Biochemist: The target is a bacterial helicase: MPKLNTFDVVIRTGARGPGAAPKWSINGFVVDFEQSKGGTGPGETFEGTANPGSFPHTLLIRGPESGAWDIEEARITYFTQGDQPYAVRLGAVTLDADADLNIWYERPQKVFDV

The starting minibinder is: GYNIKLMEKDMIELAMEFGLSEKEAKKAIKEFEKYAEENYEEDESLPEPKQYFRLFDFYFEFVKKYVKERNANQ

Backbone model:
């Protein structure tokens, strides 16, 4: 499992959005973005950078505490230790208080010798 | 200190990915708590999020060894 030094997000909001910066989480621990610009209001683009410096089991963009967040597109760029950076593009999804965006499912499969 | 409960779901899921049942995963987490009290060196100079990221990395290494030893004893 590679160590994730940094990731960047660029998220385009559609018709509904909370306005406030989203939170993210790694392995269940919820964190604010330290560097960001833009917003999550209707039609806005949010850009954020996070620096976990850790081994993700899960990595999520958290849904808003109330209301809906219509994401039209999310682009995530990963900077892993020892590897070239890579990016994924995720299509439309709506988040809310009960729905988060999983951004860790396109990773190379874990290699583990037990 | 730190609160392991904040990451418990992910800790259980990781242990189960290594082949433990849910019951075995909960037991492994209890054993991790004891192990960490004696062996984990906290770094309180880190921002709080980094402290938890580092703790989960320590747990990751613990569970790898735990499963390897369990399999060797079967």
């Amino acid at each position: 499992m590679p160590k994730l030094n940094t990731f960047d997000v660029v998220i385009r909001t559609g018709a509904r959005g909370p306005g406030a910066a989203p939170k993210w989480s790694i392995n269940g621990f919820v964190v604010d973005f330290e560097q960001s610009k833009g917003g999550t209001g209707p039609g806005e683009t949010f850009e954020g950078t996070a620096n976990p410096g850790s081994f993700p089991h899960t990595l999520l963009i958290r849904g808003p505490e109330s209301g809906a967040w219509d994401i039209e597109e999310a682009r995530i760029t990963y900077f892993t230790q020892g590897d070239q950076p890579y990016a994924v593009r995720l299509g439309a999804v709506t988040l809310d208080a009960d729905a988060d965006l999983n951004i860790w499912y396109e990773r190379p499969q874990k290699v583990f010798d037990v | 200190g730190y609160n392991i409960k904040l990451m418990e779901k992910d800790m259980i899921e990781l242990a189960m990915e290594f082949g433990l049942s849910e019951k075995e995963a909960k037991k492994a987490i209890k054993e991790f708590e004891k192990y960490a009290e004696e062996n984990y060196e906290e770094d309180e100079s880190l921002p709080e999020p980094k402290q938890y990221f580092r703790l989960f990395d320590f747990y990751f290494e613990f569970v790898k060894k735990y499963v390897k030893e369990r399999n060797a004893n079967q």

Structural biologist: All structures and binding effects here are computed, not measured.

Biochemist: What does N71E do? The binder's N71, in helix 3, only grazes the target's V114.

Structural biologist: Predicted binding is about the same, so the starting sequence remains the working design. The glutamate makes no lasting contact, which suggests that this peripheral position contributes little.

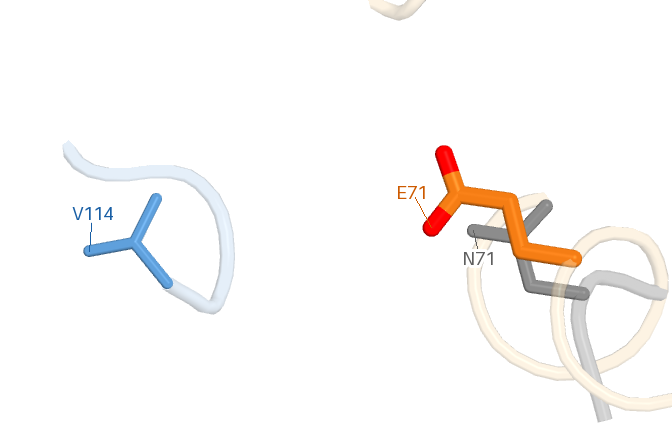
N71E beside target V114, with the old side chain gray, the new one orange and target residues blue. These views use one predicted model apiece and draw its polar contacts as dashes; some don't hold up in repeat predictions, and the text doesn't count them.

Biochemist: And L14Y+P49F? L14 in helix 1 rests against target H57, and P49 in helix 3 against target F29 and V31.

Structural biologist: This mutant is expected to be a weaker binder and is dropped. It has no reliable placement on the target. The aromatic rings may be too bulky, but their effects can't be separated.

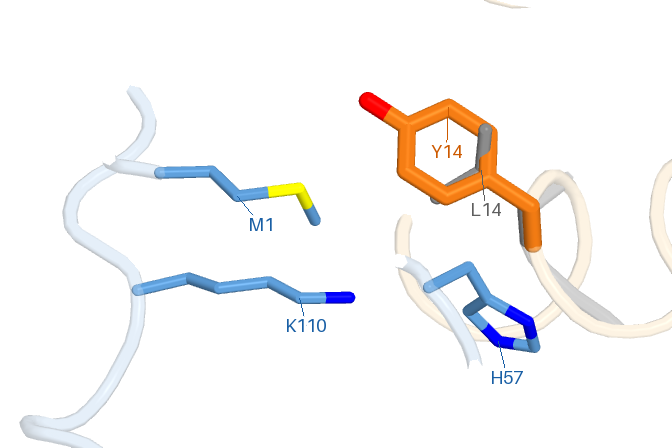
L14Y overlaid on the earlier design's pose, near target M1, H57 and K110.

Biochemist: E17 in helix 1 hydrogen-bonds to target H57 and forms a salt bridge with target K110. What about E17S?

Structural biologist: A stronger binder is expected, and E17S enters the working design. Serine only brushes H57, while binder F53 gains contact with target F29. Perhaps the shorter side chain lets the helices settle better; exposed polar pairs often add little because water competes for them.

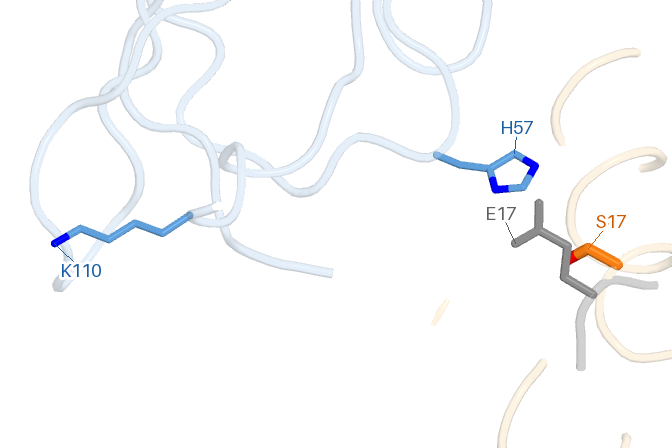
E17S with target H57 and K110.

Biochemist: How does L6A+K50R fare? L6 in helix 1 touches target F29, and K50 in helix 3 hydrogen-bonds to the backbone of target N51.

Structural biologist: It is expected to bind more weakly, so neither change stays. Arginine bonds to the backbones of target N51 and P52, but alanine merely skims target G28, and binder F53 loses F29. Reduced hydrophobic cover of F29 probably outweighs the gains.

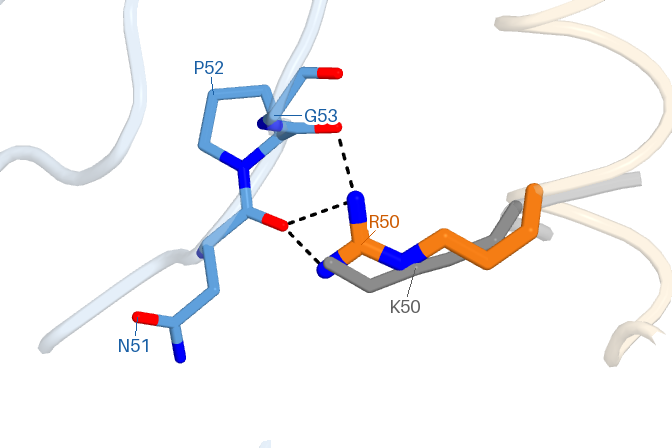
K50R with target N51, P52 and G53.

Biochemist: What about M7L+P49L+Y52F? All three original residues, from helices 1 and 3, lie against target F29, and P49 also meets target V31.

Structural biologist: The prediction is a much weaker binder, and the working design stands. No dependable complex emerges. Reshaping so much around F29 may spoil the fit, even with hydrophobic replacements.

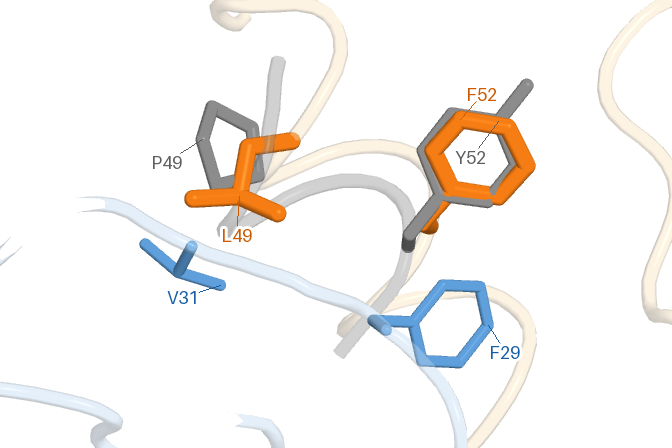
P49L and Y52F with target F29 and V31.

Biochemist: And P49Q alone, at that same contact with target F29 and V31?

Structural biologist: That is expected to be a far weaker binder and is set aside. Its position on the target is uncertain. Proline's compact, rigid ring may help organize the start of helix 3 in this sequence.

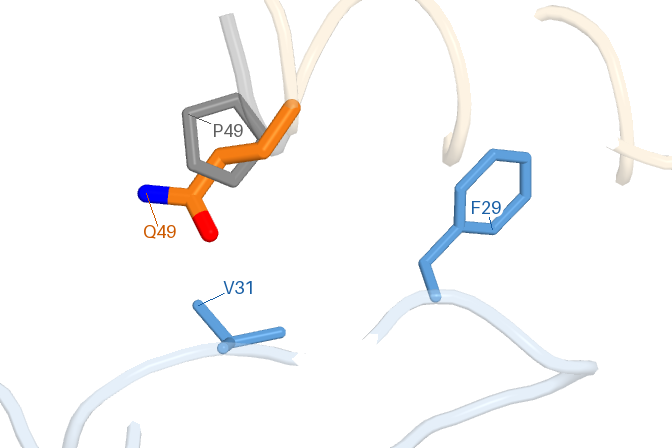
P49Q with target F29 and V31.

Biochemist: What does D10N+F56M do? D10 in helix 1 touches target N27 and G28, hydrogen-bonding to the G28 backbone and target T58. F56 in helix 3 also touches N27.

Structural biologist: Much weaker binding is predicted, so both are discarded. Without a trustworthy structure, I can't tell whether losing the charge or the ring matters more.

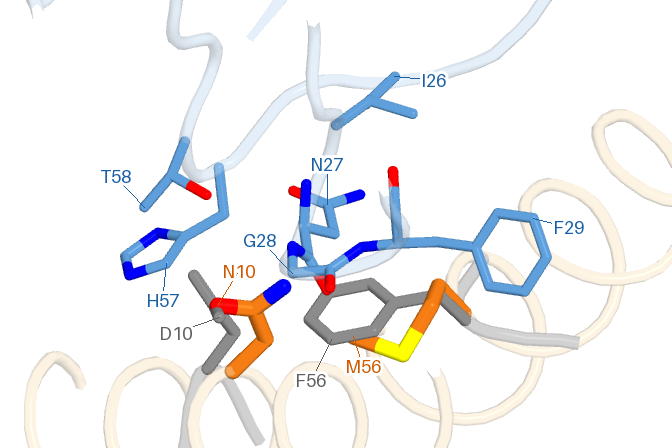
D10N and F56M overlaid on the earlier design's pose, with target residues including N27, G28 and T58.

Biochemist: And L6A+F53L+F56W? On the target, L6 meets F29 and F56 meets N27, while F53 in helix 3 nestles among W24, I26, F29, V31, P52 and S54.

Structural biologist: This one is expected to be a weaker binder and isn't kept. It finds no convincing binding arrangement. Leucine may underfill the space that F53 occupies, though that change isn't isolated.

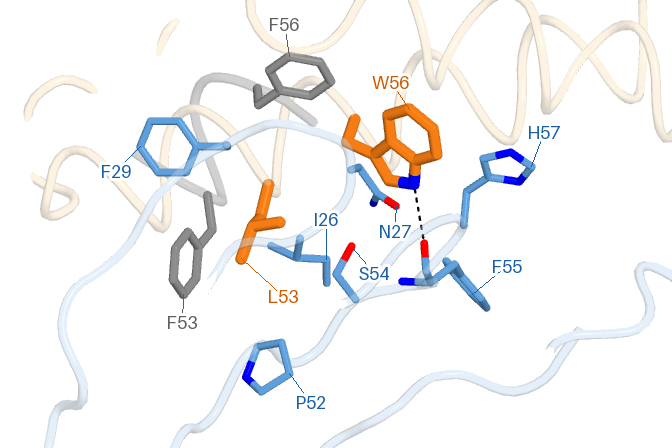
F53L and F56W with target residues including I26, N27, F29 and P52.

Biochemist: What about D10L+P49Q+F56W? On the target, D10 contacts N27, G28 and T58, P49 contacts F29 and V31, and F56 contacts N27.

Structural biologist: Together they are expected to make a stronger binder, which becomes the working design. Leucine gives up the hydrogen bonds but lies against N27, and glutamine keeps proline's partners. Tryptophan spans target N27 and H57 and hydrogen-bonds to the backbone of target F55. Binder G1 also pairs backbones with target V30, and binder Y2 reaches F29. Since P49Q and F56W both appear in earlier losing mutants, their effects probably depend on their neighbors.

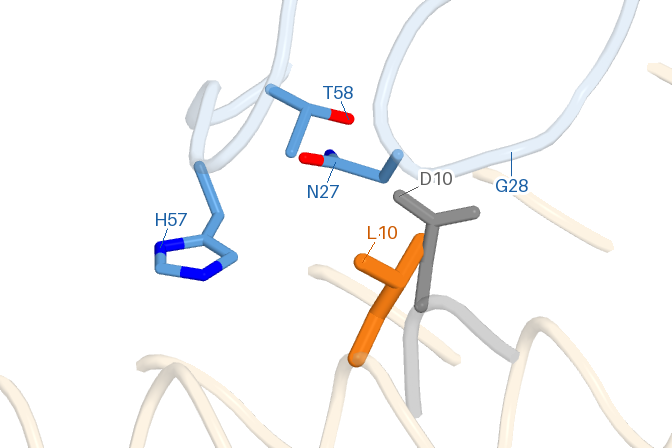
D10L with target N27, G28, H57 and T58.

Biochemist: How about F18S+E61M? F18 in helix 1 now has no stable target contact, and E61 in helix 3 leans on target F55.

Structural biologist: The expectation is a stronger binder, and both changes carry forward. Serine stays off the target, while methionine keeps the F55 contact. A nonpolar chain plausibly suits that ring better than a carboxylate, but either change could be responsible.

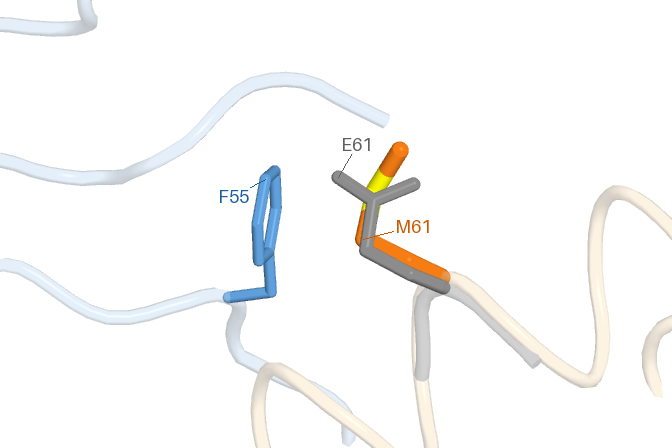
E61M with target F55.

Biochemist: And Q49M+Y52S? Q49 touches target F29 and V31. Y52 touches target N27 and F29 and hydrogen-bonds to the N27 backbone.

Structural biologist: Binding is predicted to weaken, so the working design stays. Methionine retains only V31, serine only F29, and binder G1 loses its bond to target V30. Thinner packing around F29 and the missing bonds are likely causes.

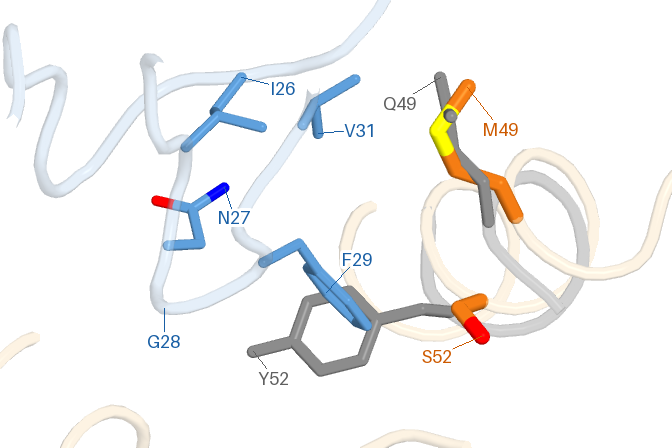
Y52S and Q49M with target residues including N27, F29 and V31.

Biochemist: What happens with E13Y+Q49N? E13 in helix 1 sits against target H57, and Q49 against target F29 and V31.

Structural biologist: A far weaker binder is expected, and neither is retained. The complex is too uncertain to read. Asparagine might fall short of its partners, or tyrosine might crowd H57.

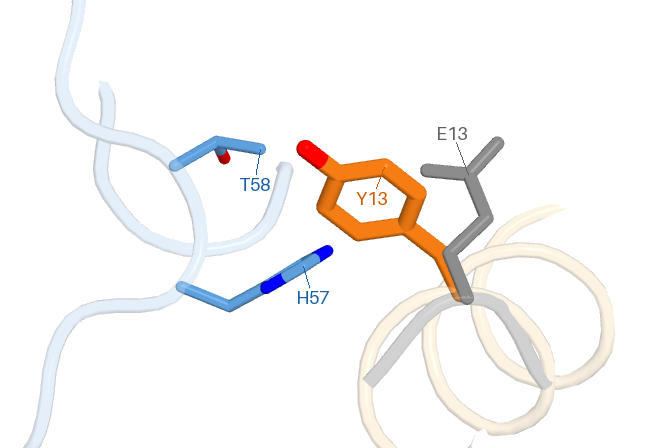
E13Y overlaid on the earlier design's pose, near target H57 and T58.

Biochemist: And L14N+Y52F? L14 contacts target H57, while Y52 contacts target F29 and bonds to the backbone of target N27.

Structural biologist: This pair is dropped, as it is expected to bind much more weakly. No reliable placement emerges. Asparagine is more polar than leucine and phenylalanine lacks tyrosine's hydroxyl, so either could disturb the interface.

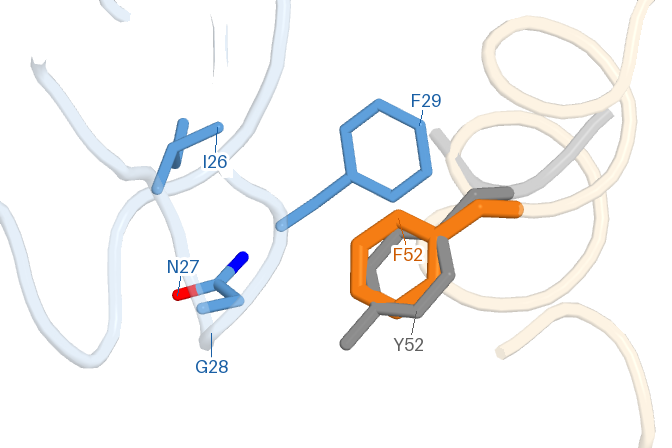
Y52F with target I26, N27, G28 and F29.

Biochemist: F60 in helix 3 rests on target F55. What does F60R do?

Structural biologist: It gives what is expected to be a much weaker binder, so phenylalanine stays. There is no credible bound structure, but this single change suggests that F55 prefers a nonpolar neighbor to a charged one.

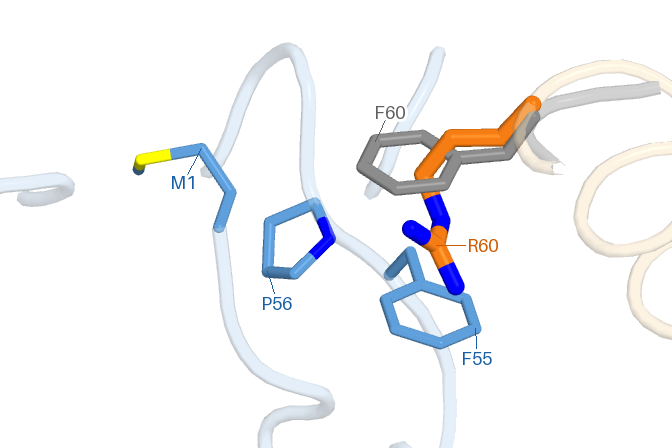
F60R overlaid on the earlier design's pose, near target M1, F55 and P56.

Biochemist: What about W56F? The tryptophan touches target N27 and H57 and bonds to the backbone of target F55.

Structural biologist: The reversal is expected to be a weaker binder, and tryptophan remains. The binder shifts, phenylalanine meets target N27 and F29, and binder G1 and Y2 lose their contacts. Tryptophan's larger ring and its NH donor, which phenylalanine lacks, probably help set the orientation.

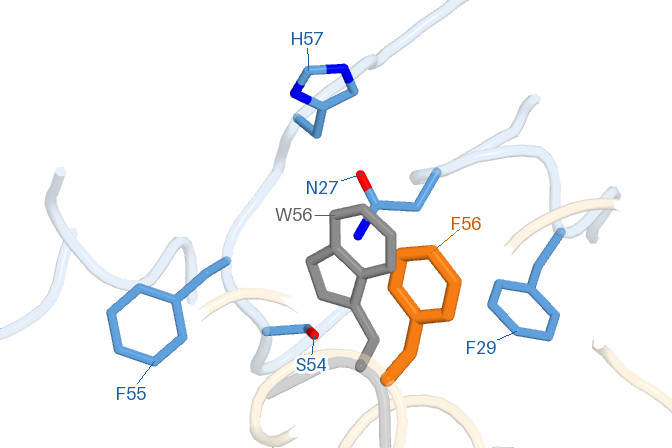
W56F with target N27, F29, S54, F55 and H57.

Biochemist: And G1I+E48R? G1, in the opening loop, pairs backbones with target V30, and E48 in helix 3 touches target F29.

Structural biologist: Predicted binding falls sharply, so both are left out. Arginine still touches F29, but isoleucine holds no steady contact, and binder Y2, L6 and Y52 lose packing. A branched side chain may keep the terminus from lying along the target's strand, although E48R could contribute.

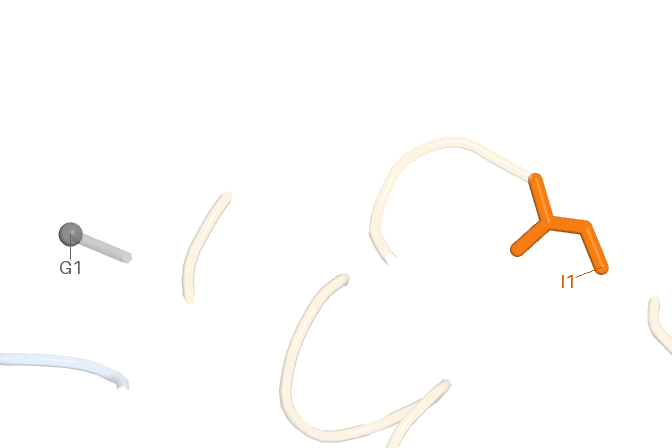
G1I with the old binder overlaid on the new pose and no target residue close enough to draw.

Biochemist: L10 lies against target N27. How does L10N fare?

Structural biologist: It is expected to be a far weaker binder, so leucine stays. Asparagine keeps that contact and adds a hydrogen bond to the N27 backbone, yet binder G1, Y2 and L6 lose their partners. The new bond apparently can't repay those losses and the cost of stripping water from an amide.

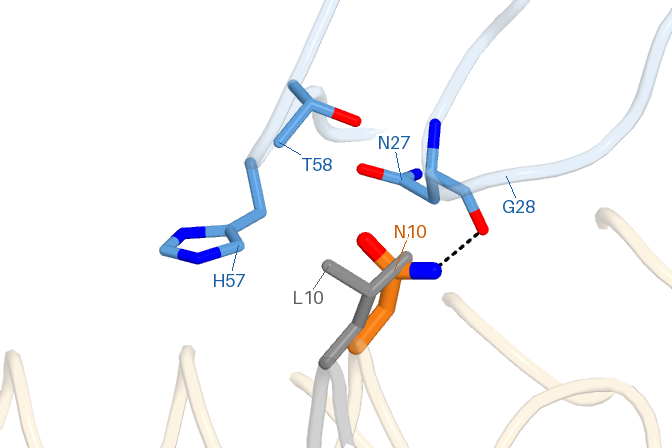
L10N with target N27, G28, H57 and T58.

Biochemist: What about E48W+F60V? Both positions are in helix 3, where E48 touches target F29 and F60 rests on target F55.

Structural biologist: A much weaker binder is expected, and the working design is unchanged. The mutant can't be placed on the target with any certainty, so contacts don't explain the result. Valine may be too short to cover F55, or tryptophan too bulky beside F29.

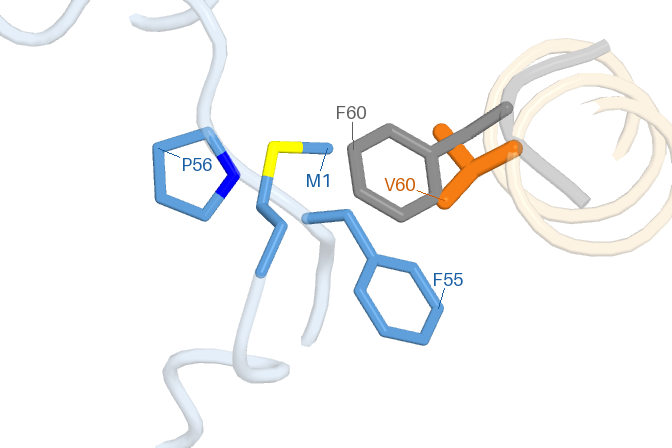
F60V with target M1, F55 and P56.

Biochemist: Which design comes out best overall?

Structural biologist: The one carrying D10L+E17S+F18S+P49Q+F56W+E61M. It is expected to be a much stronger binder than the start, and its interface is predicted with confidence: GYNIKLMEKLMIELAMSSGLSEKEAKKAIKEFEKYAEENYEEDESLPEQKQYFRLWDFYFMFVKKYVKERNANQ

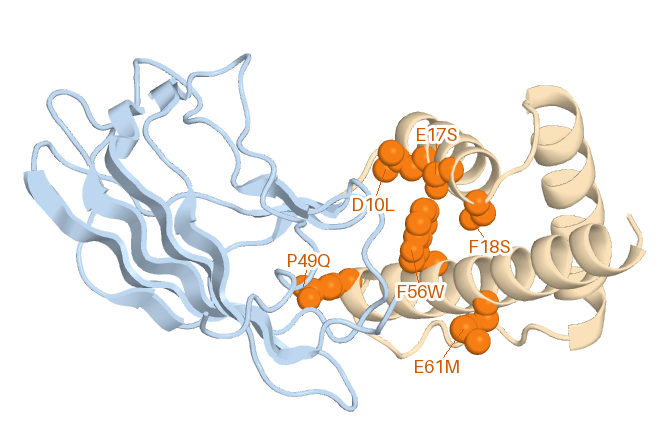
The final complex, with the target pale blue, the binder pale orange and side chains that differ from the start as orange spheres.

Biochemist: So what does this target want from a binder?

Structural biologist: The predictions favor an aromatic face on helix 3. Binder F53 sits among target I26, F29, P52 and S54, while binder Y52 and W56 combine ring packing with hydrogen bonds to the target's backbone. Nonpolar F60 and M61 on the binder cover target F55. Binder D57 bonds to target S54 and the F55 backbone, though no mutant tests it.

Elsewhere on the binder, they favor leucine at 10, a small serine at 17, and a terminal glycine that pairs with target V30. Glutamine at 49 fits against target F29 and V31, but is favored only alongside L10 and W56.

They argue against asparagine at 10, arginine at 60, a smaller ring at 56, and combinations that thin the packing around target F29. An extra hydrogen bond doesn't ensure stronger predicted binding when the surrounding contacts are lost.